Computed effects of edits in a minibinder for a DUF4145 domain-containing protein

The target is a DUF4145 domain-containing protein from the TACK group of archaea, and the sequence used may be a single domain of it. The binding site runs along two helices and their connecting loop, where hydrophobic side chains lie among charged ones. All structures and binding outcomes described here come from computation, not experiment.

Target sequence: MVAPSVVLSVRIRRELKEEAEKLGIDIRSVVERALEEAIRREKIRRLLSAAREAVRELSRVELEEWVAAVREARRG

Starting design, an 87-residue minibinder: SEEGQEELEELKEEIEEASEEVADILENASDEDPEALKRAKDLNIILLELIIAAIEVAYEEGDFESVDELMDNNTATIEFVFKILYQ

The binder contacts the site mainly through its second and third helices. Each round edits the parent sequence, meaning the best design so far, and is compared with it. Edits always refer to binder positions.

Round 1. I52W replaces an isoleucine in the second helix that packs against target Ala51 and Arg52. The variant is predicted to perform far worse than the parent sequence and is dropped. No reliable pose emerges, so its contacts cannot be assessed. The bulky indole probably does not fit where the two helices approach closely.

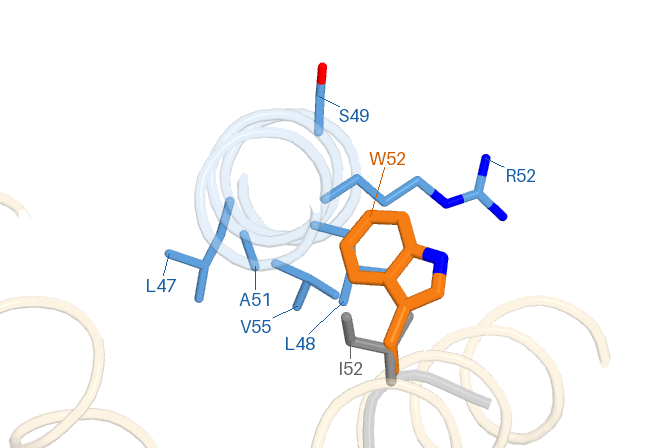
I52W near target Leu48, Ala51, Arg52 and Val55, with the old side chain in gray, the new one in orange and target residues in blue. In every panel, a dashed line is a polar contact in that particular model; only those that persist from model to model count as bonds in the text.

Round 2. M71L changes a methionine in the third helix that rests on target Leu47. Our model estimates that the edit improves binding, and it enters the parent sequence. Leu71 touches the same residue, so the contacts do not explain the gain. The less flexible leucine may cost less to immobilize in this pose.

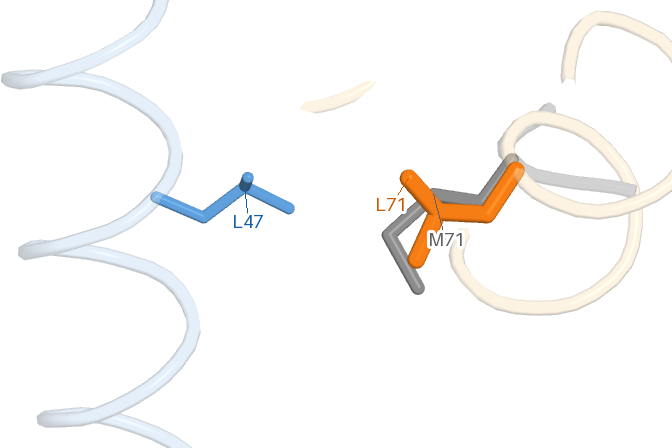
M71L beside target Leu47.

Round 3. F64L alters a third-helix phenylalanine that packs on target Arg40, Arg41 and Ile44 and hydrogen-bonds to Arg40 through its backbone. The computed verdict is essentially unchanged binding, and the edit is not kept. Leu64 retains only the packing on Arg40, while binder Val81 gains contact with target Leu58. The ring's broader coverage appears dispensable, unless the new contact compensates.

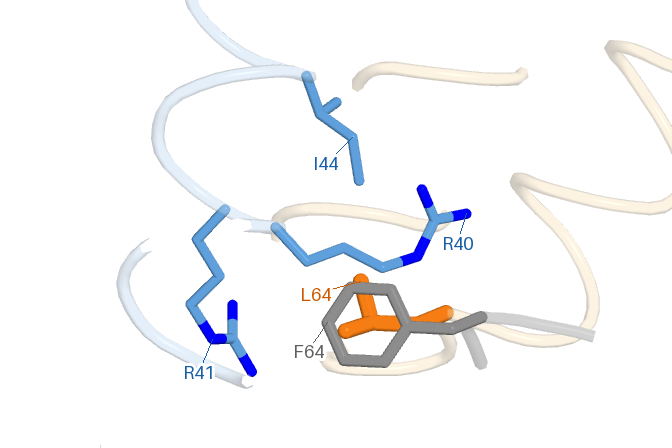
F64L with target Arg40, Arg41 and Ile44.

Round 4. K41V/F64W combines a new substitution of that phenylalanine with one in the second helix. There, binder Lys41 lies against target Val61, Leu63 and Trp66 and hydrogen-bonds to the Val61 backbone. Against the target, the variant is expected to perform far worse than the parent sequence, which stands. Val41 reaches only Trp66, and Trp64 only target Arg41. Binder Leu26 and Ala40 also leave Trp66, and binder Asp31 loses its salt bridge to target Arg71. Valine lacks lysine's reach and hydrogen-bonding tip, a plausible cause, but the two edits cannot be separated.

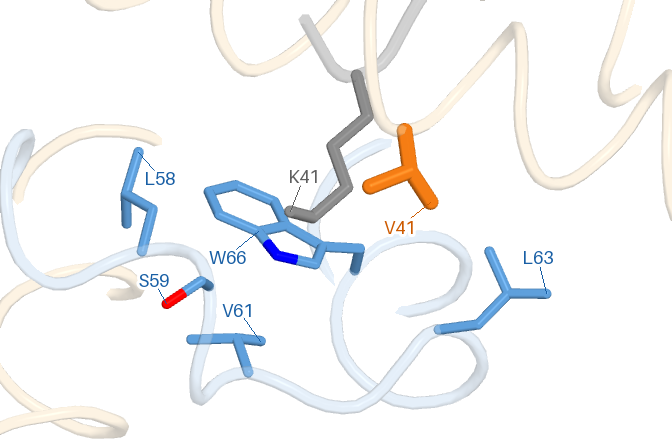
K41V near target Val61, Leu63 and Trp66.

Round 5. P34G replaces a second-helix proline that only grazes target Leu63. Our model finds no appreciable change in binding, and the proline stays. Gly34 is just as marginal a contact, and binder Val81 picks up target Ala54. This position seems to contribute little in the current pose.

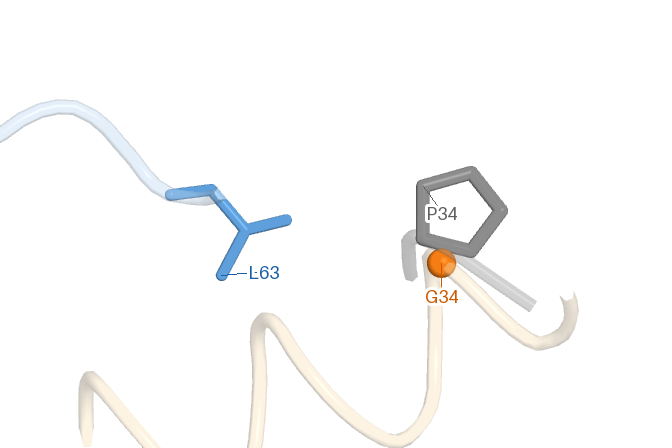
P34G beside target Leu63.

Round 6. K41R/Y59H changes binder Lys41 again, together with a second-helix tyrosine that packs on target Arg41 and Ile44 and hydrogen-bonds to the Arg41 backbone. The predicted verdict is greatly reduced binding, and both edits are discarded. The new arginine keeps only Trp66, losing target Val61 and Leu63. His59 still hydrogen-bonds to target Arg41 and touches Ile44, but no longer packs on that arginine. Contacts gained elsewhere, including binder Val81 and Leu85 on target Leu58, do not offset the change. Positive charge alone may be insufficient at position 41, although the histidine could also be responsible.

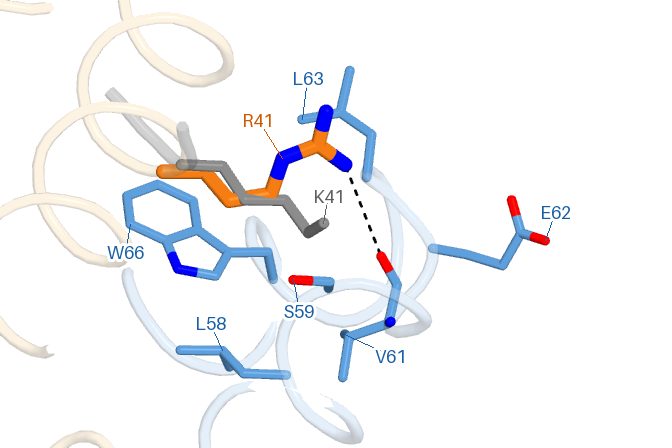
K41R near target Val61, Glu62, Leu63 and Trp66.

Round 7. D31Y replaces a loop aspartate that packs against target Arg71 and forms a salt bridge with it. In the model, the variant performs on par with the parent sequence and is not adopted. Tyr31 keeps the packing without the salt bridge, and binder Phe64 gains target Glu37. A ring lying against arginine may substitute for a charge pair, which is often worth little near solvent.

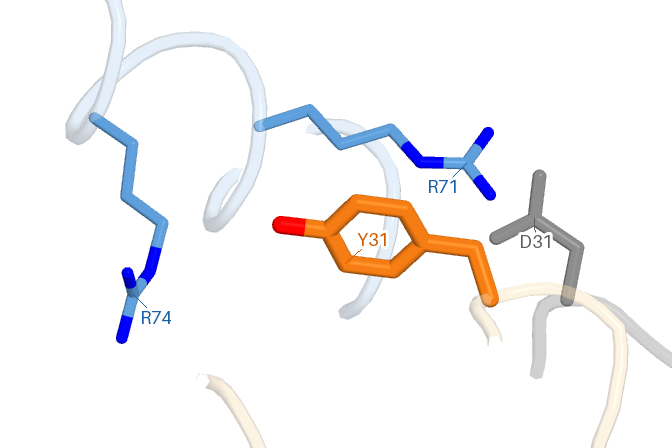
D31Y with target Arg71 and Arg74.

Round 8. F80Y/L85H edits the third helix, where Phe80 covers target Trp66, Ala69, Val70 and Ala73, and Leu85 contacts target Ala54 and Glu57. Our model estimates that the pair sharply diminishes binding, so neither is kept. The complex has no dependable pose. Both edits bring polar groups to a largely hydrophobic surface, where burial without a hydrogen-bond partner would be costly, but their individual effects are unknown.

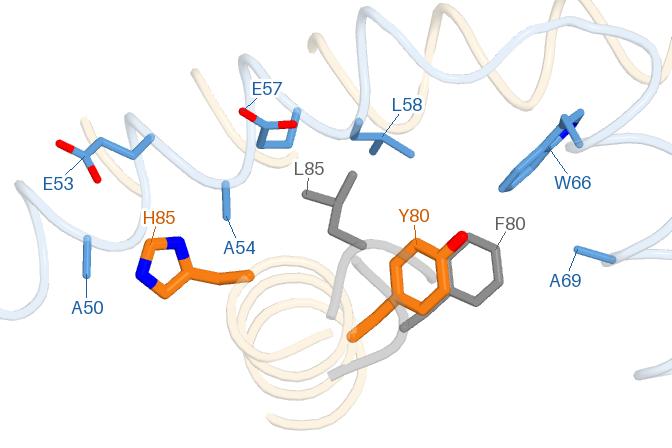
F80Y/L85H with target Ala54, Glu57, Leu58, Trp66 and Ala69.

Round 9. L37V shortens a second-helix leucine that packs on target Val67. The computed verdict is reduced binding, and the leucine is retained. Val37 touches target Leu63 as well as Val67, and the binder's loop gains polar contacts with target Arg74. However, binder Leu26 and Ala40 lose target Trp66, and binder Lys41 loses Leu63. Valine, shorter and less favorable in helices, may unsettle the surrounding packing.

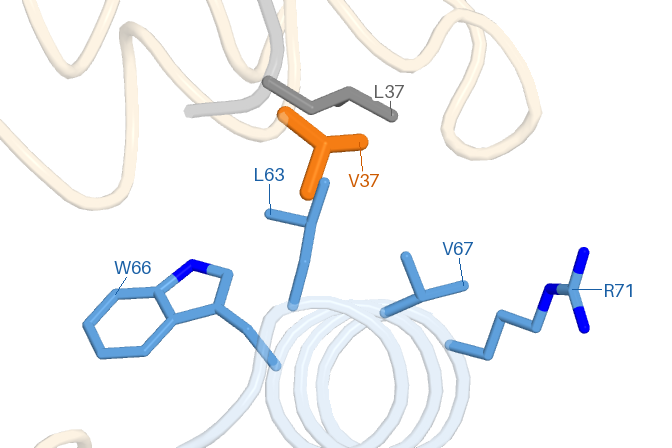
L37V among target Leu63, Trp66, Val67 and Arg71.

Round 10. Y59F removes the hydroxyl from the tyrosine that packs on target Arg41 and Ile44 and hydrogen-bonds to the Arg41 backbone. The variant is predicted to perform about as well as the parent sequence, which is left unchanged. Phe59 loses the hydrogen bond, keeps the packing and adds target Arg45. The ring therefore seems to matter more than its hydroxyl.

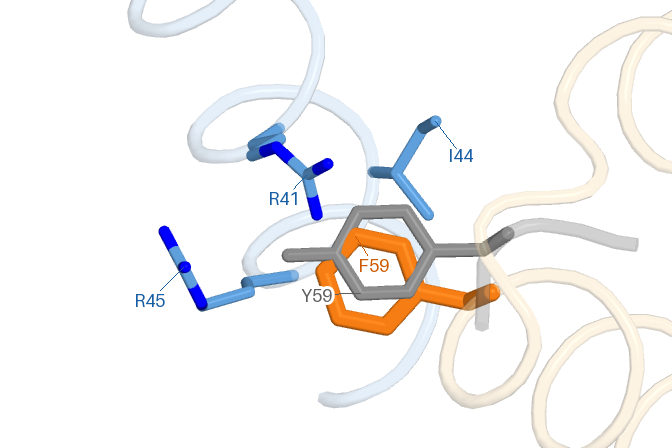
Y59F with target Arg41, Ile44 and Arg45.

Round 11. F64Y/L85M changes the phenylalanine on target Arg40, Arg41 and Ile44 and the leucine on target Ala54 and Glu57. Our model estimates that the combination weakens binding, and it is set aside. Tyr64 touches only Arg40, Met85 keeps the leucine's partners, and binder Val81 gains Ala54. A similar loss of contacts was tolerated with Leu64, so the contacts do not explain the decline or assign it to either edit.

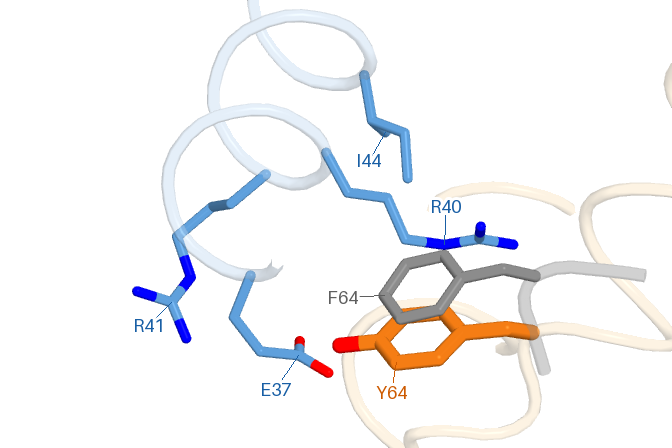
F64Y with target Glu37, Arg40, Arg41 and Ile44.

Round 12. N44L/N74L replaces two asparagines: Asn44 in the second helix packs on target Trp66, and Asn74 in the third has no consistent target contact. The predicted verdict is improved binding, and both edits join the parent sequence. Leu44 stays on Trp66, while Leu74 reaches target Leu47 and Ala51. The pose shifts, bringing binder Ala29 and Asp31 to target Arg74 and binder Pro34 to target Leu63. Binder Leu26 and Ala40 leave Trp66, and binder Lys41 loses its hydrogen bond to target Val61. Leucines likely suit these nonpolar surfaces better than amides that must shed water, though the gain belongs to the pair.

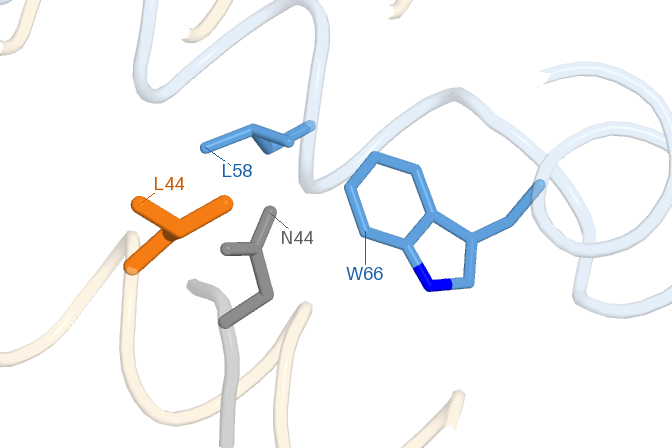
N44L beside target Leu58 and Trp66.

Round 13. F82W enlarges a third-helix ring that now rests on target Glu53, Ala54 and Glu57. The modelled variant performs on par with the parent sequence and is not carried forward. Trp82 touches only Glu57. Elsewhere, binder Tyr86 reaches Glu57, binder Glu56 pairs with target Arg52, and binder Lys41 recovers its hydrogen bond to target Val61. These gains may balance the lost packing.

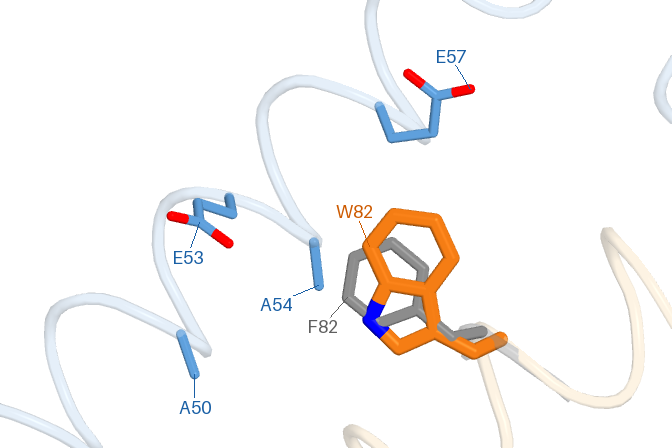
F82W with target Ala50, Glu53, Ala54 and Glu57.

Round 14. L26F/F64N changes a first-helix leucine that packs on target Val70 and hydrogen-bonds through its backbone to target Arg74, along with Phe64, now touching only target Arg40. Our model estimates that binding is largely unaffected, and the parent sequence stands. Phe26 keeps the leucine's contacts and adds target Trp66, while Asn64 stays on Arg40. Binder Lys41 gains target Leu58 and Val61, but binder Asp31 loses its Arg71 salt bridge, and binder Pro34 and Phe82 lose some packing. Both positions appear to allow some variation, although opposing effects could cancel.

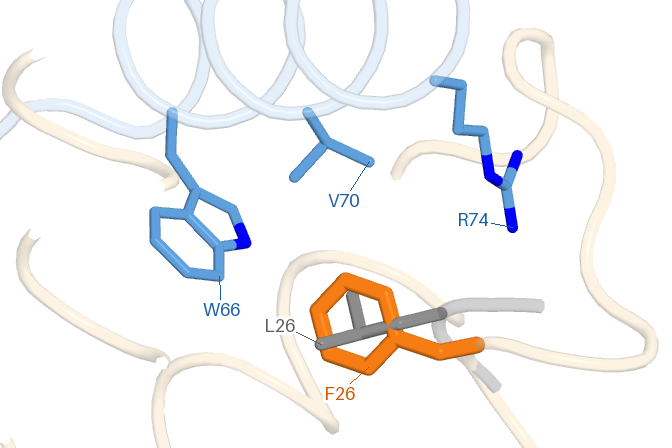
L26F with target Trp66, Val70 and Arg74.

Round 15. L26R/V81I edits the same leucine on target Val70 and Arg74, and a third-helix valine that contacts target Leu58. The computed verdict is reduced binding, and neither edit is retained. Arg26 keeps the backbone hydrogen bond but loses Val70, while Ile81 adds target Ala54. Changes elsewhere match those of round 14, so they are unlikely to be the cause. Lost hydrophobic packing and a positive charge near target Arg74 could explain the decline, but crowding by Ile81 is not excluded.

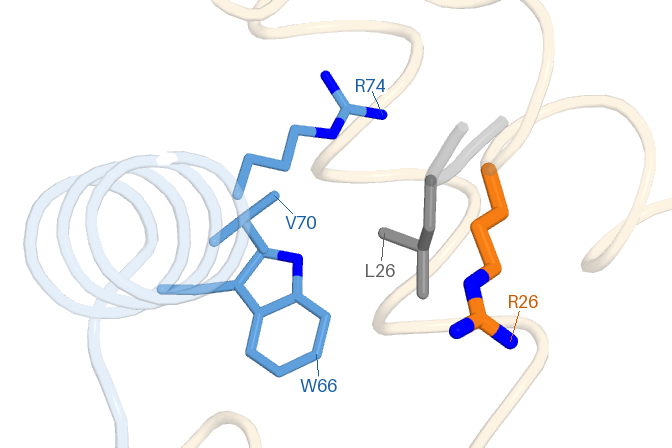
L26R with target Trp66, Val70 and Arg74.

Round 16. L71M restores the original methionine in place of a leucine that now packs on target Ile44 and Leu47. The variant is predicted to perform better than the parent sequence and replaces it. Met71 keeps both contacts and extends to target Lys43. Binder Ile52 and Glu56 engage target Arg52, and Glu56 also packs on target Leu48, while binder Ile55 and Leu85 lose target Ile44 and Glu57, respectively. Since round 2 favored leucine, the preference seems to depend on context, with the longer side chain perhaps suiting the shifted pose.

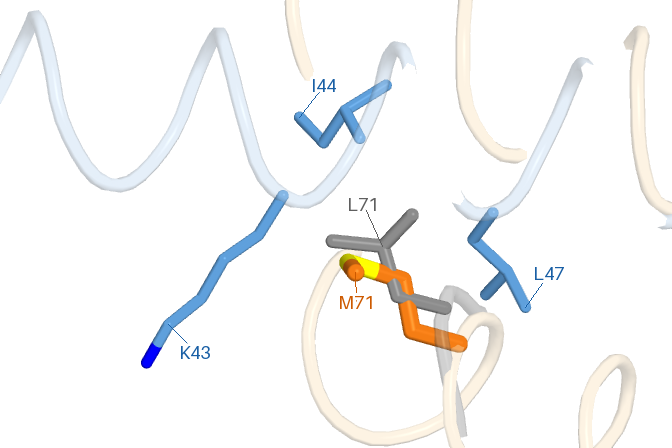
L71M with target Lys43, Ile44 and Leu47.

The best design overall is the round 16 variant, which differs from the start only by N44L/N74L. It is predicted to bind far better than the starting design, with a confidently modelled interface.

Final sequence: SEEGQEELEELKEEIEEASEEVADILENASDEDPEALKRAKDLLIILLELIIAAIEVAYEEGDFESVDELMDNLTATIEFVFKILYQ

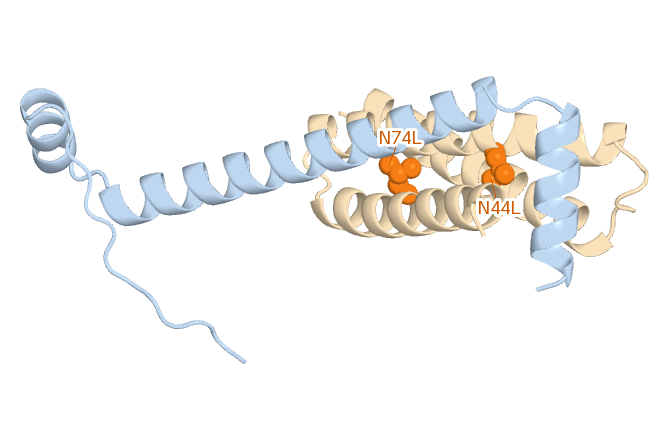
The final complex, with the target in pale blue, the binder in pale orange and side chains that differ from the start as orange spheres.

For this target, the predictions favor continuous hydrophobic coverage of both site helices. Binder Leu37, Leu44, Ile84 and Leu85 cover the patch around target Trp66, and binder Ile45 and Val81 meet target Leu58. Binder Leu48, Ile52, Leu74 and Ile78 cover the stretch from target Leu47 to Val55, where aliphatic side chains appear well suited. At binder position 71, methionine is preferred once both new leucines are present. The predictions are also consistent with keeping lysine at position 41, a hydrophobic residue at 26, and tyrosine or phenylalanine at 59. Binder positions 31, 34, 64 and 82 tolerate at least some change, and neither the Asp31 salt bridge nor the Tyr59 hydroxyl appears essential.

The predictions disfavor tryptophan at binder position 52 and valine at 37. On the weaker evidence of paired edits, they also argue against replacing Lys41, placing arginine at 26, or adding polar groups at 80 and 85 together.